The binder covered a broad, largely hydrophobic surface of a bacterial globin, formed by several helices and the loops beside them, with polar and charged side chains scattered among the nonpolar ones. It was a 63-residue minibinder of two helices, the second of which made most of the contacts. Nothing was measured experimentally; all structures and binding effects were computational predictions.

Target sequence: MGFFSKLFGKSSTAPSAPAPEAAEPPMSPEEIKLVQESWEKCVPIADKAAELFYGKLFELDPSLKPLFKSDITEQGKKLMTMITTAVRSLTKLDEIVPAVQAMGKRHAGYGVKDEHYDTVAAALLWTLGQGLGDEFTADCEAAWVKTYTLLATTMKDAAAS

Starting binder sequence: QSVKEMFEDNQKETDELFDEYLKVEKLKEKGLDPDADKKLAALAIFLIINMFKIIALLLLAAQ

Each mutant was built from, and compared with, the working design, meaning the best variant up to that point. All mutations were in the binder.

The first mutant, F7R+K53L, replaced a phenylalanine with no consistent target contact and a lysine that lay against target Y110 and Y117. In the presence of both mutations, predicted binding appeared greatly enhanced, and this became the working design. L53 rested on target H107, Y110 and V112, while R7 grazed target L67. Elsewhere, binder E13 gained a salt bridge to target R106. Leucine may have suited the target loop, but neither mutation was tested alone.

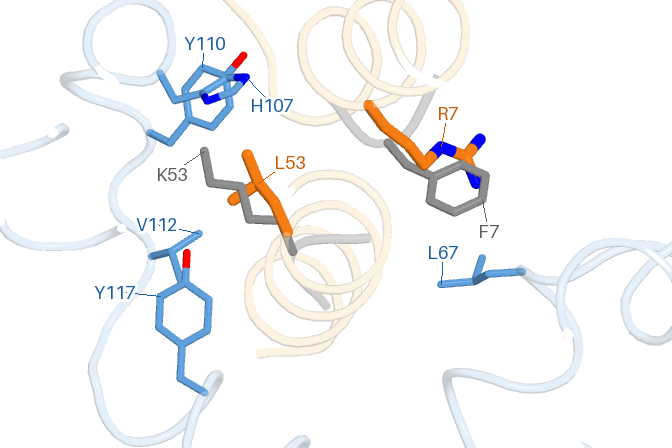
F7R+K53L is shown with target L67, H107, Y110, V112 and Y117, with old side chains in gray, new ones in orange and target residues in blue. Here and below, any dashes link polar atoms that lie close in one sampled model; a bond that most other predictions lack is treated as absent in the text.

L58E put a carboxylate where leucine had touched target L67 and F68. With this mutation, affinity was predicted to fall, and the working design was retained. E58 lay against target L64 and L67, where its charge probably lost hydration without finding a partner.

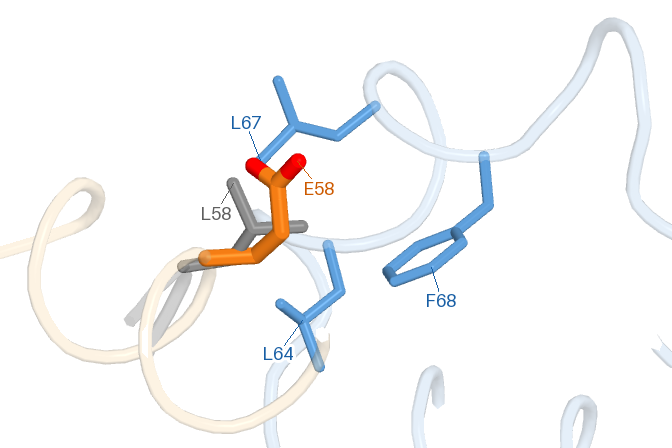
L58E is shown beside target L64, L67 and F68.

I45L+F46W altered an isoleucine that contacted target I96 and a phenylalanine that contacted target F3, L7 and M103. The prediction was for roughly unchanged binding, so the pair was not kept. L45 now met target V100, and W46 met V100 and M103. One set of hydrophobic contacts had apparently been traded for another of similar value.

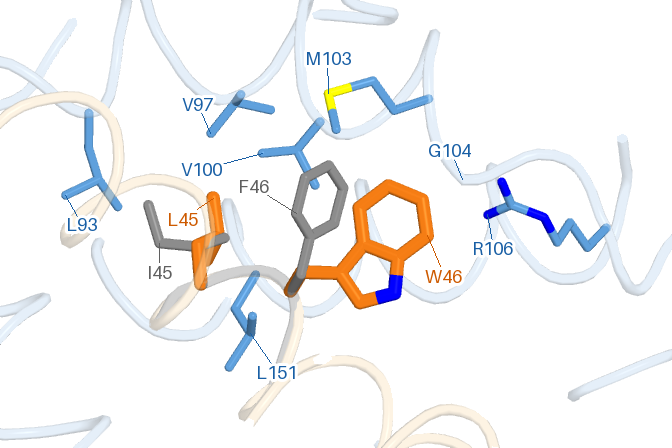
I45L+F46W is shown among target residues including V100, M103 and L151.

F18Y+F46M changed the same phenylalanine at position 46, along with one that rested on target K78 and M82. Calculations indicated that the pair favored complex formation, and it was carried forward. Y18 kept both partners, M46 touched target A99 and M103, and binder R7 gained a hydrogen bond to the backbone of target L67. Flexible methionine may have fitted more easily than a rigid ring, although its effect could not be separated from that of the tyrosine.

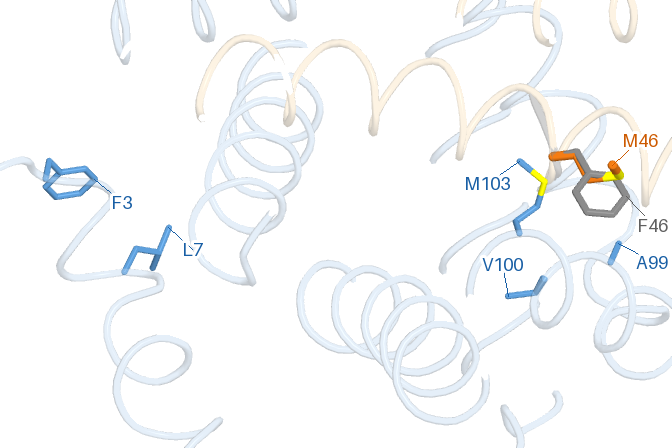
F46M is shown with target F3, L7, A99, V100 and M103.

A41N+I55M+L59D spanned the second helix. A41 had lightly touched target T85, S89 and I96; I55 had sat among target F53, L57, F68 and V120; and L59 had contacted target D61, L64, H116 and T119. The combination was predicted to be strongly affinity-reducing and was discarded. No reliable bound structure emerged, so new contacts could not be assigned. Aspartate near target D61 may have been repelled, and the other mutations may have disturbed close packing.

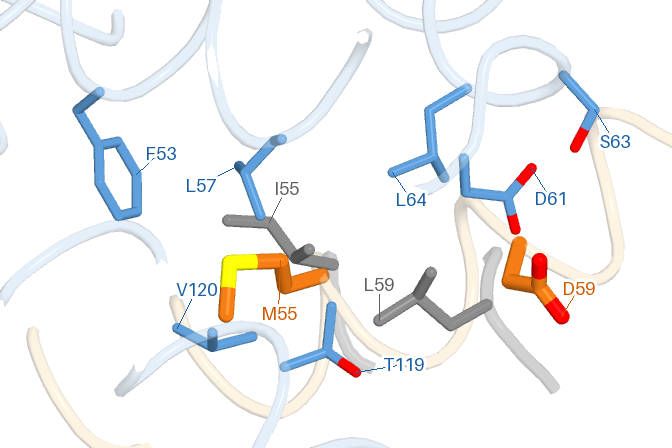
I55M and L59D are superimposed on the earlier design's pose, near target F53, L57, D61, L64 and V120.

I45V shortened a side chain that by then reached target I96, V100 and L151. For this variant, modelled binding persisted essentially unchanged, and isoleucine stayed. V45 retained only the I96 contact, suggesting that the extra reach contributed little.

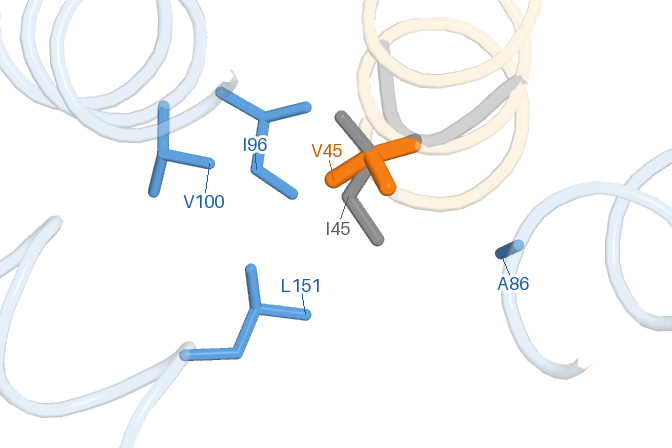
I45V is shown with target A86, I96, V100 and L151.

L58A removed most of the side chain lying against target L67 and F68. With alanine present, predicted binding appeared enhanced, and the mutation joined the working design. A58 still touched target F68, while binder R7 settled against target L67 and binder I49 against target L151. Taken with L58E, this suggested a preference for a small nonpolar residue, perhaps because it let neighboring side chains fit better.

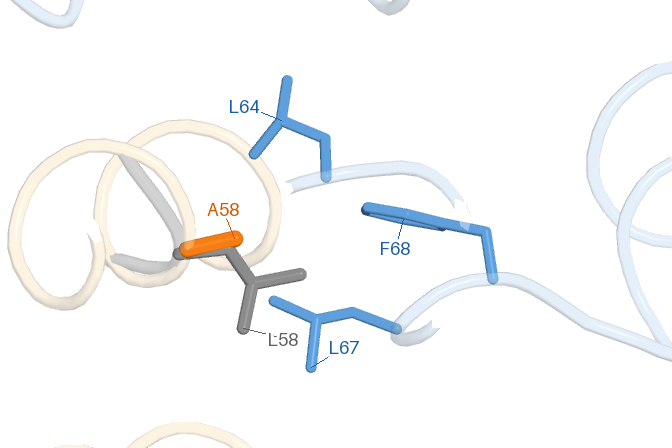
L58A is shown beside target L64, L67 and F68.

M51Q+F52L+A62S replaced a methionine on target K78 and L79, a phenylalanine on target L79 and V120, and an alanine that brushed target D61 and S63. A binder carrying all three was expected to lose affinity, and they were not adopted. Q51 kept the L79 contact and formed hydrogen bonds to target Y54 and Q75, and S62 formed one to target D61, but L52 only skimmed target Y117, V120 and L151. Interface hydrogen bonds must replace bonds to water, so they probably did not repay the lost hydrophobic packing.

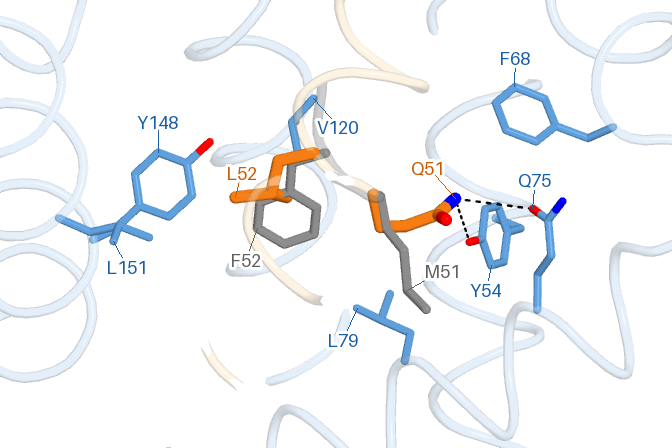
M51Q and F52L are shown among target residues including Y54, Q75, L79 and V120.

Y18Q exchanged the ring resting on target K78 and M82 for an amide. Binding was predicted to be greatly weakened relative to the working design, which kept its tyrosine. The mutant could not be placed on the target with confidence. Because both phenylalanine and tyrosine had served here, the likely requirement was a broad aromatic face against the methionine and the aliphatic stem of the lysine.

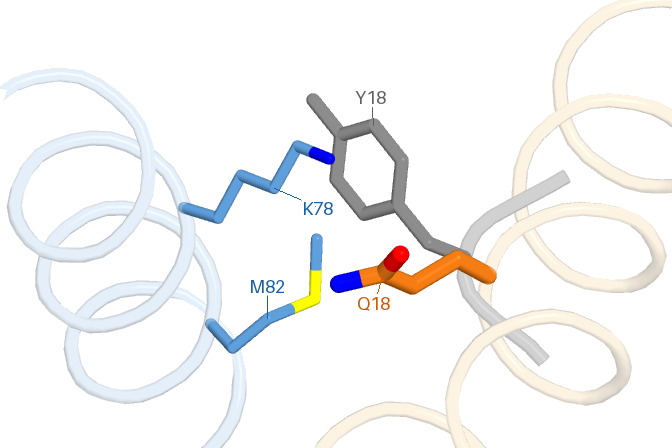
Y18Q is shown with target K78 and M82.

A42I+L53K+I54Q enlarged an alanine that grazed target I96 and A99, restored lysine in place of the leucine on target H107 and Y110, and replaced an isoleucine on target F68. Calculations indicated that the set favored complex formation, and it became the working design. I42 packed against target F4 and A99, and binder L17 and E20 gained contacts with target F3, whereas K53 and Q54 touched the target only lightly. Better packing against the target's N-terminal segment was a plausible cause, though no mutant isolated it. Leucine at position 53 was evidently dispensable in this setting.

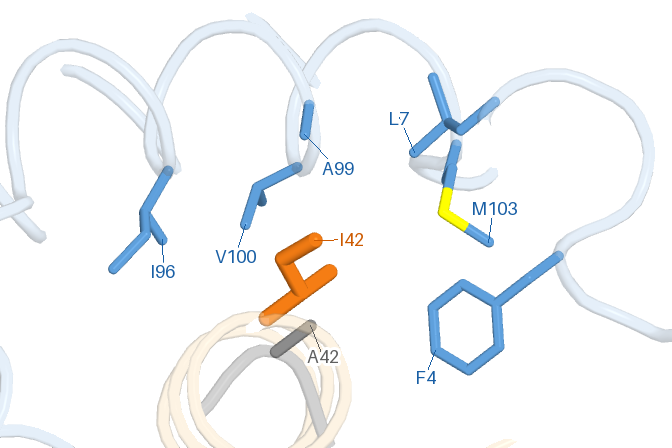
A42I is shown among target residues including F4, I96 and A99.

E20F+F52D+A56R changed a glutamate on target F3, a phenylalanine surrounded by target L79, V120, Y148 and M155, and an alanine on target Y117. The computed effect was strongly affinity-reducing, and the working design stood. F20 had no consistent partner, D52 kept only target M155, and R56 lay against target V112 and Y117. Contacts with target F3 and F8 were also lost elsewhere. A charge in the hydrophobic pocket around position 52 was probably costly, although all three mutations may have contributed.

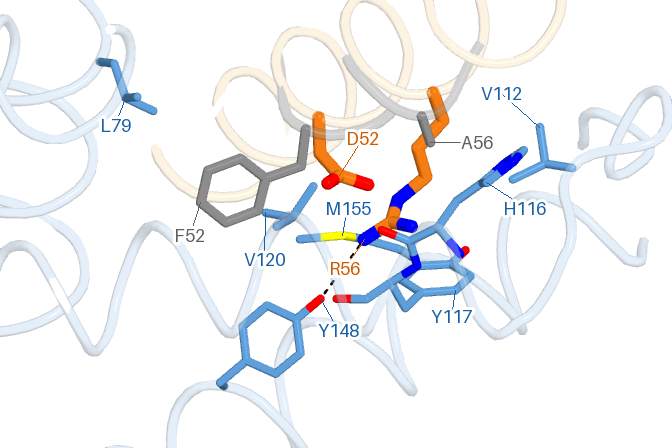
F52D and A56R are shown among target residues including L79, Y117, V120, Y148 and M155.

D35M+Q63S altered two binder loop residues, one touching target F8 and the other hydrogen-bonded to target E115 and H116. For this variant, predicted binding remained about the same, and neither mutation was kept. M35 still touched F8, while S63 made no lasting contact. The terminal hydrogen bonds may have been worth little, unless methionine offset their loss.

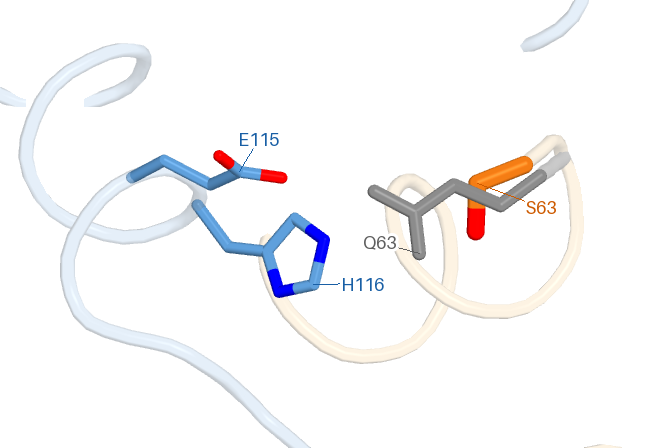
Q63S is shown with target E115 and H116.

I49D introduced a charge where isoleucine had contacted target T154 and M155. In its presence, modelled binding appeared largely unaffected, and isoleucine was retained. D49 still touched M155, and binder I45 and M46 lost some hydrophobic contacts. However, target R106 gained a salt bridge with binder E13, a hydrogen bond with binder N50 and a contact with binder M46, which may have compensated.

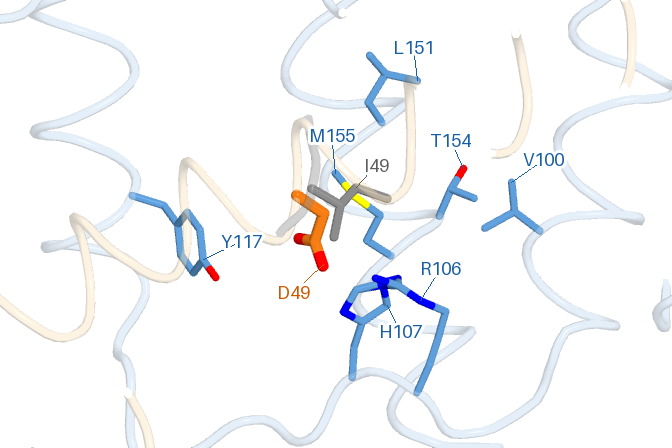
I49D is shown among target residues including V100, R106, T154 and M155.

K53E reversed the charge of a side chain that brushed target H107, G109 and Y117. Affinity was predicted to hold steady, and the mutation was not adopted. E53 rested against target H107, and binder Q54 made firmer contact with target F68. The sign of the charge seemed to matter little here.

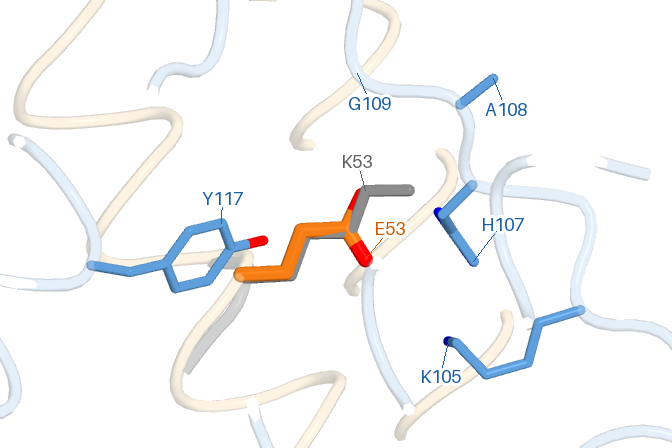
K53E is shown near target residues including H107, G109 and Y117.

F52L+L57F removed the ring lying among target L79, V120, Y148 and M155, and added one where leucine had touched target V112. The prediction was for weaker binding, so the working design was left as it was. F57 kept the V112 contact, but L52 reached only target V120 and M155. As in the earlier mutant containing F52L, leucine probably underfilled the pocket, although the mutation was never examined alone.

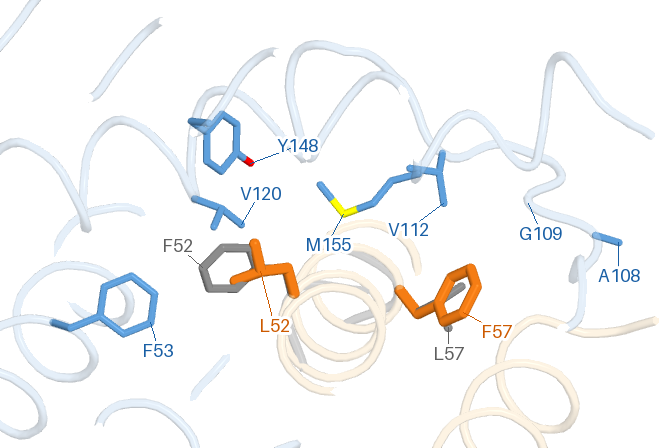
F52L+L57F is shown among target residues including V112, V120, Y148 and M155.

A61E replaced an alanine in slight contact with target L67. Calculations indicated that it was about neutral toward complex formation, and it was not carried forward. E61 likewise only grazed L67, and its carboxylate could presumably remain in water. Binder E13 lost its hydrogen bond to target H107 without evident cost.

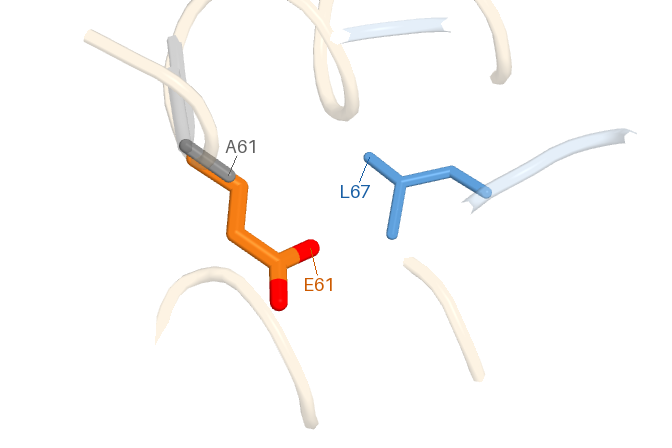
A61E is shown beside target L67.

The best design overall was therefore the one produced by A42I+L53K+I54Q. It differed from the start by F7R+F18Y+A42I+F46M+I54Q+L58A, position 53 having returned to lysine. It was predicted to bind far better than the starting design, and its interface was modelled with confidence.

Final binder sequence: QSVKEMREDNQKETDELYDEYLKVEKLKEKGLDPDADKKLAILAIMLIINMFKQIALALLAAQ

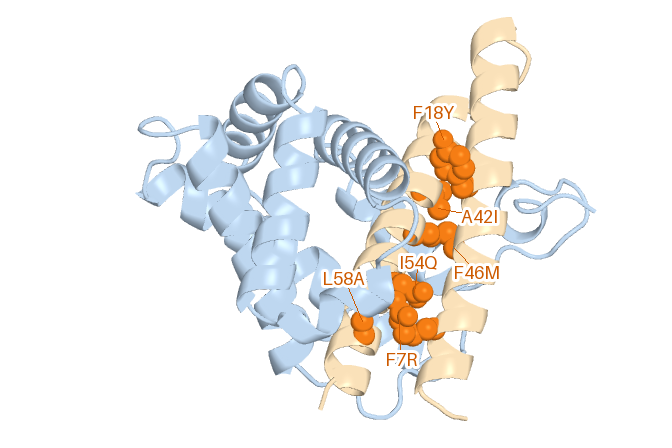
The whole final complex is shown with the target in pale blue, the binder in pale orange and the side chains that differ from the start as orange spheres.

For this target, the predictions favored a largely hydrophobic second helix supported by an aromatic residue on the first. The clearest single requirement was a ring at binder position 18, against target K78 and M82. Combined mutations also supported keeping binder F52 in the pocket of target L79, V120, Y148 and M155, with binder A41, I55 and L59 along the same helix. Alanine was preferred at position 58, while binder R7, I42, M46 and Q54 each belonged to a favorable combination without being tested alone.

Position 45 accepted several aliphatic side chains, and positions 49, 53 and 61 tolerated a negative charge. The predictions disfavored glutamine at 18, glutamate at 58, the combination that placed aspartate at 59, and every combination that put a smaller or charged residue at 52, even when new hydrogen bonds formed nearby.